# Substitutions in a minibinder against a Bacteroidales DUF2493 protein

## The starting design

The starting design is a 66-residue minibinder whose target is a DUF2493 domain-containing protein from Bacteroidales.

Target sequence: MTDYRVIIAGSRSFNDYALLREHCLSILQEKMKTHRVIIVSGHARGADSLGERFANEFRLPFELHPAKWRLLGKAAGMVRNAEMAKCSDALIAFWDGKSRGTGHMIKFARRNGLDISILDYTRIKAGNITIASPLPSKPVVQSLDDIKQKMSNTSFKR

Starting binder: MSEFMAIKAKDYVYFSDGEMVYLYIDDYDIEFELPMSYFNSLSEEERKEAARLAAELAKRYKEEEQ

The predicted pose of the binder on its target:
Amino acid sequence: MTDYRVIIAGSRSFNDYALLREHCLSILQEKMKTHRVIIVSGHARGADSLGERFANEFRLPFELHPAKWRLLGKAAGMVRNAEMAKCSDALIAFWDGKSRGTGHMIKFARRNGLDISILDYTRIKAGNITIASPLPSKPVVQSLDDIKQKMSNTSFKR
Amino acid sequence: MSEFMAIKAKDYVYFSDGEMVYLYIDDYDIEFELPMSYFNSLSEEERKEAARLAAELAKRYKEEEQ
Repeated sequence: MTDYRVIIAGSRSFNDYALLREHCLSILQEKMKTHRVIIVSGHARGADSLGERFANEFRLPFELHPAKWRLLGKAAGMVRNAEMAKCSDALIAFWDGKSRGTGHMIKFARRNGLDISILDYTRIKAGNITIASPLPSKPVVQSLDDIKQKMSNTSFKR
Repeated sequence: MSEFMAIKAKDYVYFSDGEMVYLYIDDYDIEFELPMSYFNSLSEEERKEAARLAAELAKRYKEEEQ
């Protein structure tokens, strides 16, 4: 049976397990019949911890990817999220539309072609789940072009 | 399999999501995106200079954001 590695992530303040359980089941119950579903967790508070609880309740294998704060400092969370995206097949995100960490997770998941489901739990209407499209917090492409130009200009003549 | 080891310096971190390399600037909490091929074309000294220039750009970006 083929592995299907699913990141469950989201805001550290997210604490609604019933909502997470219902949403994850709606996405994964058919996959669990045909795949070995593995929960990938960043081991943070909030959605990560509830995702681990989900894995335990449904007896799913899970992997922990704690951020290496002592080694990498403030970048540790992003580095961990990029690592998880490289080795996973799907992301289920519980997002308030504001958390930068979850925004980065979604960006990395898109870049790596993951199956993505985003639940904006601050905008849920009765009986419906709305997927919010995250806006980039910063224009990355412009910064890349500026760096390349400056490197060319500051590469002193040899 | 294909592992890009994060490169940590005092003021910046290079890391990869598998396709792109990211340059994170600690002081301004901003990341920049570079193609892997471009990163690989840079020497160690050029990578340091790119980080210095990125920090200058990050400062300006933060000022425009505010």

All structures here are modelled, and each change in binding reflects a computed assessment of the interface, not a measurement.

The binder lays three strands against a largely helical surface. Binder V13, F15, Y22 and Y24 cover a nonpolar patch formed by target A75, M78, V79, A82 and F108. Nearby, binder D29 and E31 form salt bridges with target R100, and binder E33 pairs with target R111. The third strand and the binder's helices also meet a second patch, around target L144, I147 and M151.

Each variant carries one substitution in the binder and is compared with the reference, meaning the best design so far. Residues belong to the binder unless marked as the target's.

## E to D at position 46

E46, in the second helix, rests against target M151. With aspartate here, predicted affinity is essentially unchanged, and the reference stays.

D46 still reaches target M151, although P35 loses contact with target L144 and L57 with target K150. The length of this acidic side chain seems to matter little.

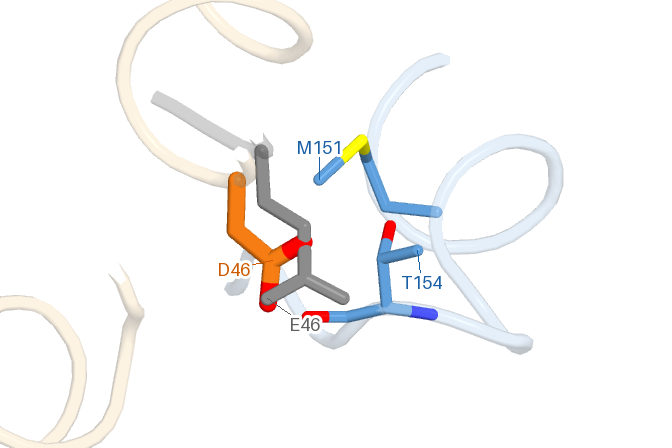
E to D at position 46 with target M151 and T154, showing the old side chain in gray, the new one in orange and target residues in blue. Dashes in these pictures mark polar contacts in a single prediction; the text follows the consensus of the predictions, so the two can differ.

## E to Y at position 33

E33, on the third strand, forms a salt bridge with target R111. The tyrosine variant is predicted to bind worse and is set aside.

Its placement on the target is uncertain, so no new contacts can be assigned. A likely cost is the loss of a negative charge opposite the arginine.

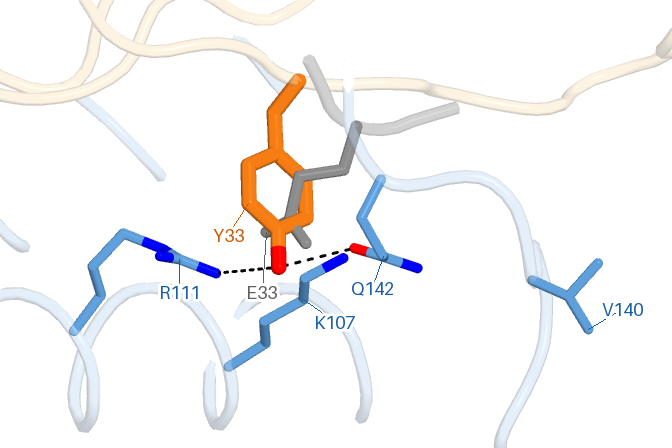
E to Y at position 33, with target K107, R111, V140 and Q142.

## D to P at position 26

The loop residue D26 makes a backbone hydrogen bond to target K74. Proline is disfavored by the calculation, and D26 stays.

The model gives no dependable arrangement for this complex. Proline restricts the backbone and lacks an amide hydrogen, either of which could disturb the loop where it meets the target.

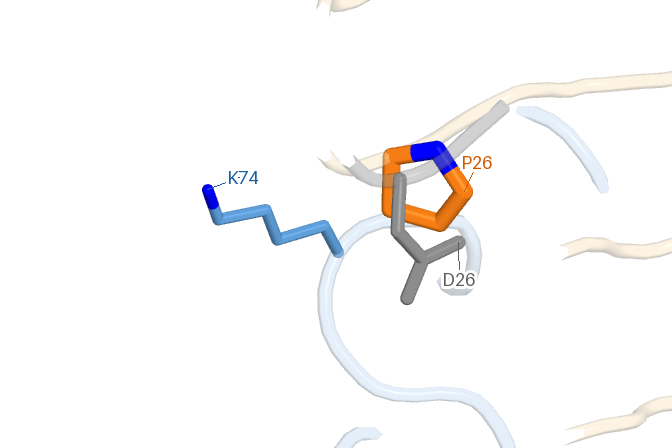
D to P at position 26, with target K74.

## Y to I at position 22

Y22, on the second strand, lies against target F108. Predicted affinity rises sharply with isoleucine, and this variant becomes the reference.

I22 only grazes target M78 and R111, so its direct contacts do not explain the gain. Its branched side chain suits a strand, and removing the bulky ring may let the neighboring residues settle more comfortably against the target.

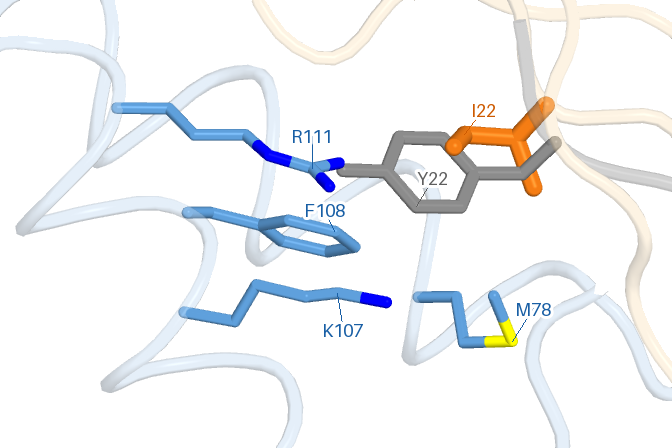
Y to I at position 22, with target M78, K107, F108 and R111.

## M to D at position 20

In the new reference, the loop residue M20 makes light contact with target R111. Aspartate comes out far behind in the prediction and is not kept.

The binder can no longer be placed reliably. An acid near arginine looks attractive, but D17 and E19 already sit in this loop, and a further negative charge may destabilize it.

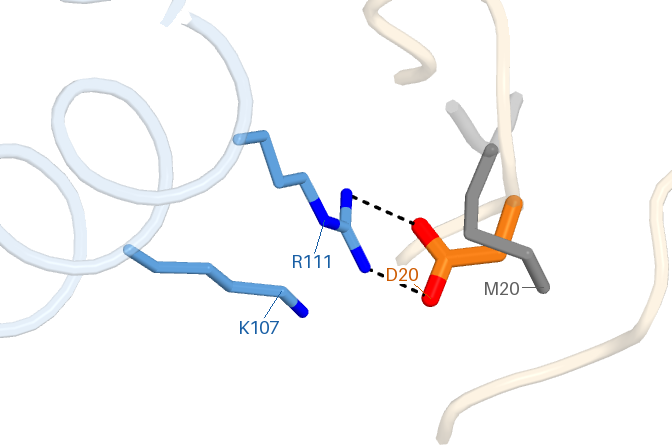
M to D at position 20, with target K107 and R111.

## A to R at position 6

A6, in the loop near the N terminus, just brushes target L72. Arginine is predicted to weaken binding greatly, so alanine stays.

The modelled complex is too uncertain to read contacts from. A long, positive side chain is plausibly a poor match for a spot facing leucine, on a target surface already rich in basic residues.

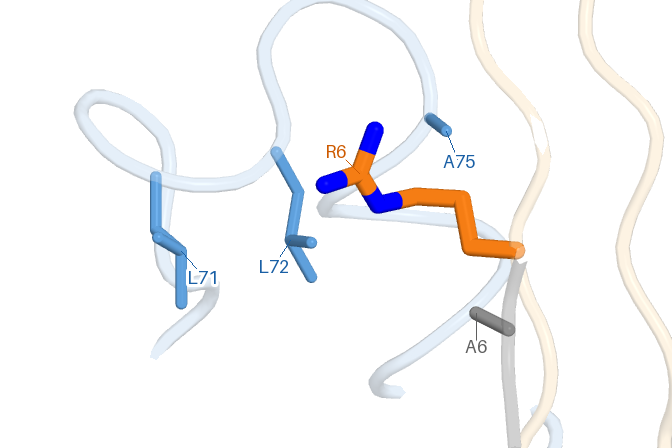
A to R at position 6, with target L71, L72 and A75.

## F to I at position 15

F15, on the first strand, sits against target M78, V79 and A82. Predicted affinity falls steeply with isoleucine, and the reference keeps F15.

No trustworthy binding geometry emerges. Both residues are hydrophobic, which suggests that this patch needs the reach and broad face of the ring as well as a nonpolar partner.

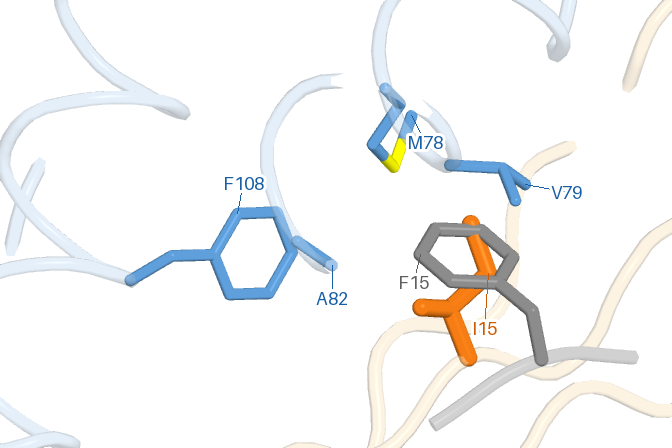
F to I at position 15, with target M78, V79, A82 and F108.

## F to Y at position 32

F32, on the third strand, contacts target Q142 and I147. The tyrosine variant is strongly disfavored by the calculation and is dropped.

Its position on the target is unresolved. The only addition is a hydroxyl group, which may lack room or end up buried without a hydrogen-bonding partner.

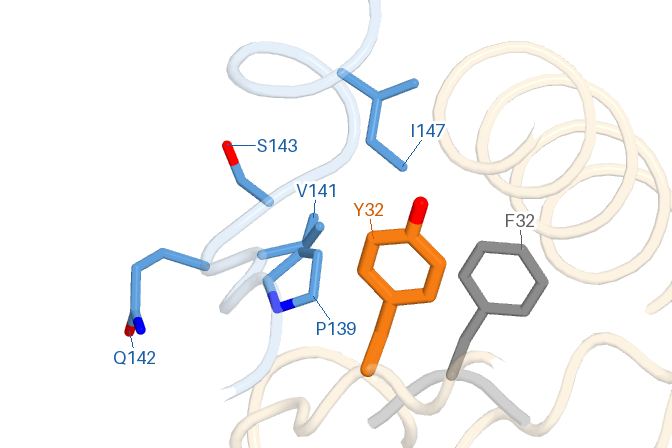
F to Y at position 32, with target P139, V141, Q142, S143 and I147.

## A to L at position 54

A54, in the second helix, lies just within reach of target I147. With leucine, the design is predicted to bind much worse, and A54 is retained.

The prediction does not settle on a bound arrangement. The light contact of alanine need not imply spare room, and leucine may crowd either the target or the binder's own core.

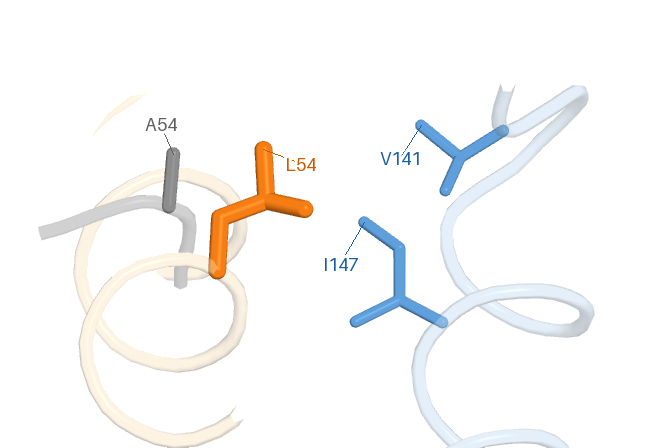
A to L at position 54, with target V141 and I147.

## E to W at position 33

In the current reference, E33 forms salt bridges with both target K107 and R111. Tryptophan comes out far behind in the prediction, so glutamate stays.

The new ring's contacts cannot be established. Both aromatic replacements tried here remove the carboxylate, which points to a need for charge pairing, although their bulk could also contribute.

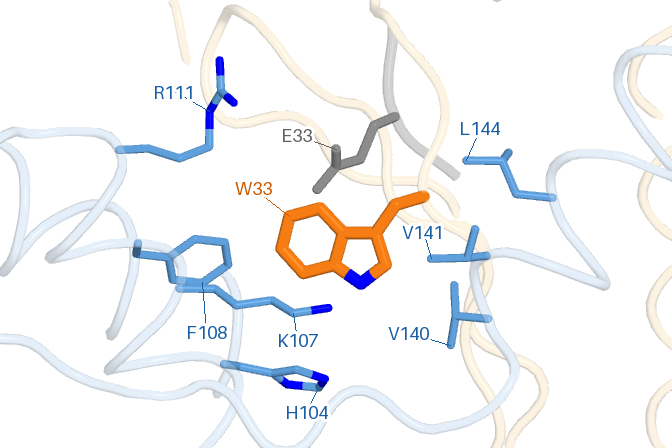
E to W at position 33, with target residues including H104, K107, F108 and R111.

## D to A at position 26

D26 still makes its backbone hydrogen bond to target K74 in the reference. Alanine is predicted to weaken binding and is not carried forward.

A26 only skims target K74, and the binder shifts. Y38 gains a hydrogen bond to the backbone of target L144 and Y61 meets target P139, while F32 leaves target I147. Together with the proline result, this suggests that aspartate helps hold the loop in a shape that presents its backbone to the target.

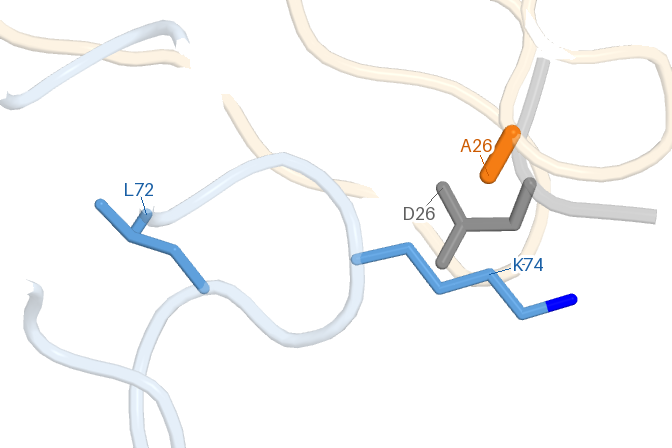
D to A at position 26, with target L72 and K74.

## D to M at position 17

D17, in the loop after the first strand, touches target F108, forms a salt bridge with target R111 and makes a backbone hydrogen bond to target N112. Predicted affinity falls sharply with methionine, leaving the reference unchanged.

M17 lies against target A82, F108 and R111, but makes neither polar interaction. S16 also loses its backbone hydrogen bond to target K86, and E19 its contact with target R111. New packing of F4 against target V79, A82 and E83 apparently cannot make up for these losses.

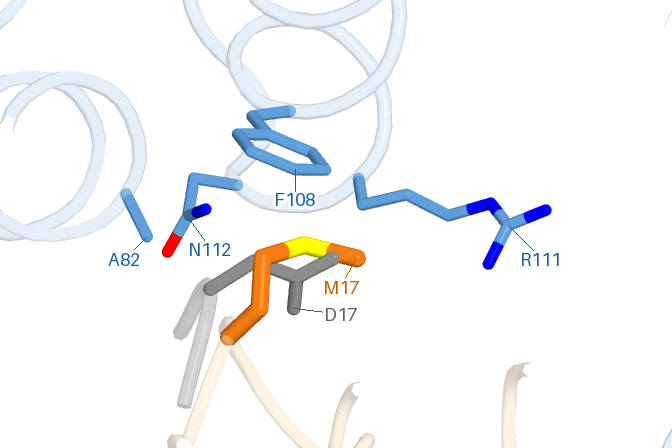
D to M at position 17, with target A82, F108, R111 and N112.

## D to E at position 27

D27 sits in the loop between the second and third strands and has no persistent contact with the target. Glutamate is favored by the calculation and joins I22 in the reference.

E27 also stays clear of the target. Elsewhere, E49 gains a contact with target M151, but the contacts offer no clear link between this and the substitution. An indirect effect through loop geometry is possible.

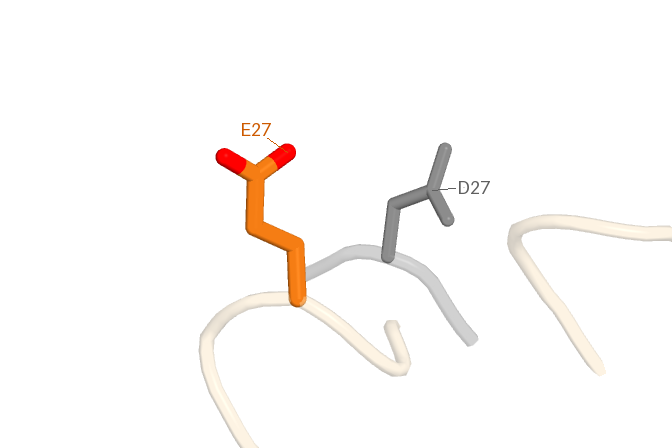
D to E at position 27, with no target residue near enough to be drawn.

## D to L at position 17

In the updated reference, D17 keeps its contact with target F108, its salt bridge to target R111 and its backbone hydrogen bond to target N112. The leucine variant is predicted to bind much worse and is discarded.

L17 touches target A82, F108 and R111, and the binder moves on the target. F4, E31 and L53 gain contacts with target A82, M78 and I147, respectively, while E19, P35 and E49 lose theirs with target R111, L144 and M151. Leucine resembles aspartate in shape, so the missing carboxylate is the likely problem.

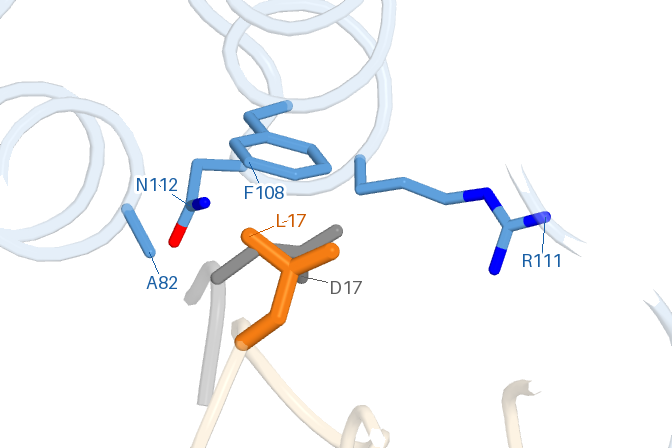
D to L at position 17, with target A82, F108, R111 and N112.

## E to V at position 19

E19, in the same loop as D17, leans on target R111 without forming a salt bridge. Valine comes out ahead in the prediction and is carried forward with I22 and E27.

V19 keeps the contact with target R111, so the contacts alone do not account for the gain. A compact nonpolar group may suit the aliphatic part of the arginine, and removing a charge may ease repulsion with D17.

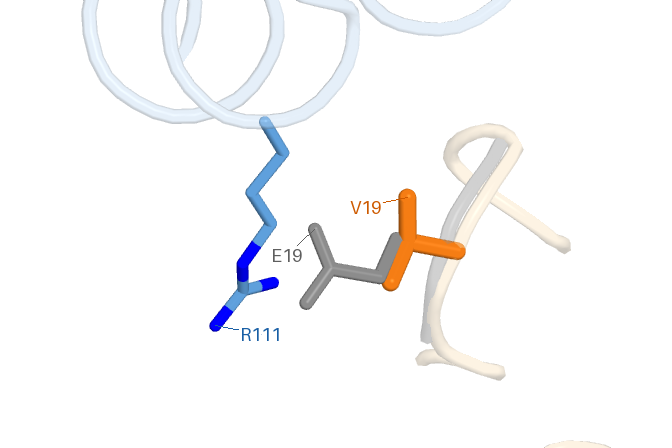
E to V at position 19, with target R111.

## D to L at position 17, alongside V19

With V19 now nearby, D17 still engages target F108, R111 and N112 in the same way. Leucine is again strongly disfavored by the calculation, and D17 stays.

L17 meets target A82, F108 and R111 without the salt bridge or the backbone hydrogen bond. S16 loses its bond to target K86, V19 leaves target R111, and P35 leaves target L144. Across these backgrounds, hydrophobic packing appears unable to replace the polar interactions of aspartate.

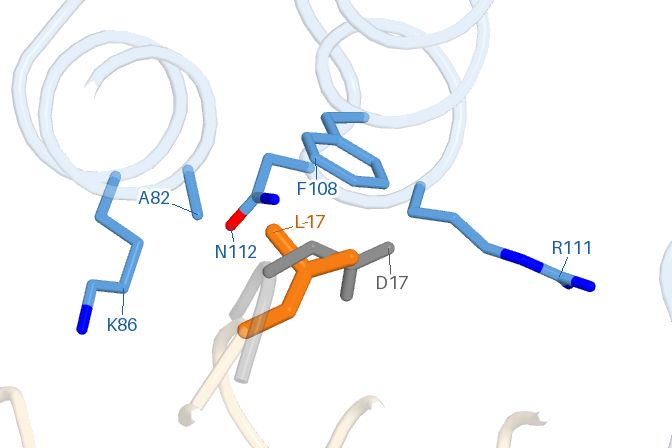
D to L at position 17, with target A82, K86, F108, R111 and N112.

## S to A at position 16

S16, at the end of the first strand, makes a backbone hydrogen bond to target K86. Alanine is predicted to weaken binding severely and is not adopted.

The model cannot position this variant with confidence. Alanine has the same backbone groups, so the contact does not explain the result. The serine hydroxyl may help shape the turn that carries D17.

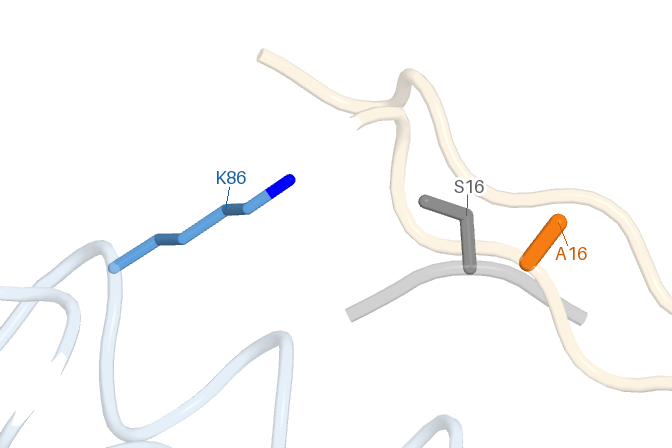
S to A at position 16, with target K86.

## Y to E at position 38

Y38, in the first helix, rests on target L144 and K148. Glutamate comes out about level in the prediction, and the reference keeps tyrosine.

E38 makes no lasting contact with the target. P35 loses target L144, and L53 trades target K150 for I147. The ring's packing seems dispensable, or its loss may be offset by a general attraction between glutamate and nearby target lysines.

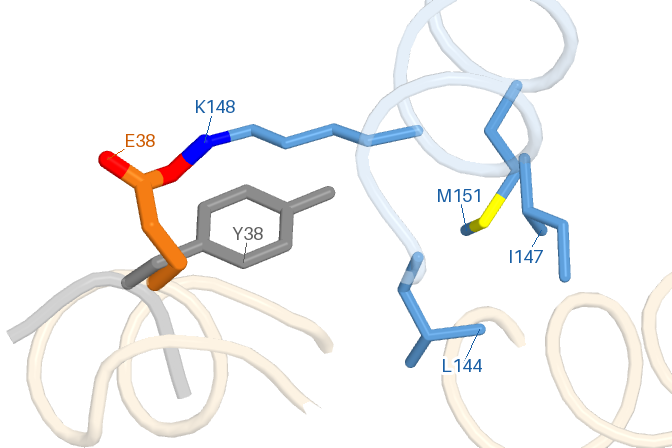
Y to E at position 38, with target L144, I147, K148 and M151.

## P to L at position 35

P35, in the loop between the third strand and the first helix, contacts target L144. Predicted affinity falls a long way with leucine, so proline stays.

The variant has no reliable placement of its own. Other variants lose this contact at no evident cost, so proline probably matters more for fixing the backbone between strand and helix than for touching the target.

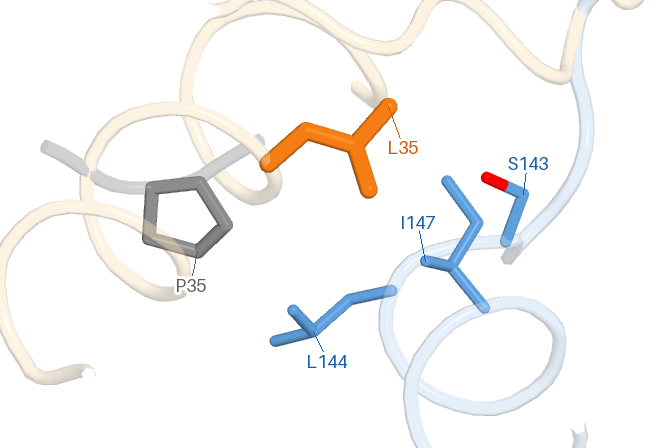
P to L at position 35, laid onto the earlier design's pose, with target S143, L144 and I147.

## The resulting design

The best design overall combines Y to I at position 22, D to E at position 27 and E to V at position 19. It is predicted to bind far better than the start, with a confidently modelled interface, and the largest step comes from position 22.

Final binder: MSEFMAIKAKDYVYFSDGVMVILYIDEYDIEFELPMSYFNSLSEEERKEAARLAAELAKRYKEEEQ

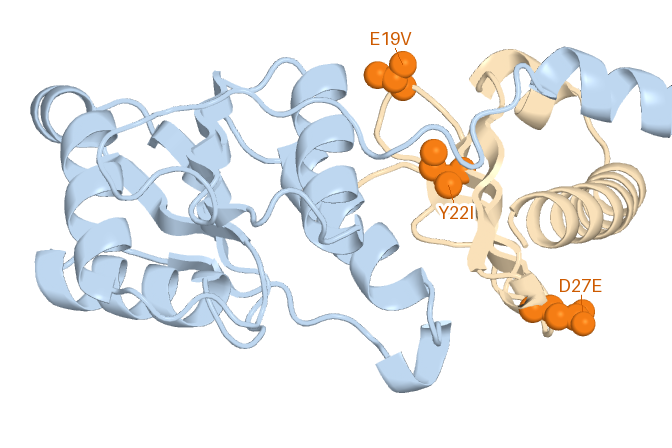
The final complex, with the target in pale blue, the binder in pale orange and the side chains that differ from the start as orange spheres.

## What this target wants from a binder

The predictions favor acids placed directly against the target's basic residues: D17 at target R111, and E33 at target K107 and R111. D29 and E31 pair with target R100 in the model, though neither is varied. Extra negative charge is no general remedy, since valine is preferred to glutamate at position 19 and methionine to aspartate at position 20.

For the nonpolar patches, the calculation favors phenylalanine at position 15, against target M78, V79 and A82, and at position 32, against target I147. It prefers isoleucine to tyrosine at position 22, and alanine to the larger residues tried at positions 6 and 54. S16, D26, E27 and P35 are also favored, possibly for their effects on backbone shape, while positions 38 and 46 tolerate the acidic replacements tried.

The predictions argue against trading salt bridges for hydrophobic bulk, enlarging a side chain merely because its contact is light, and altering turn residues on the assumption that only their backbone matters.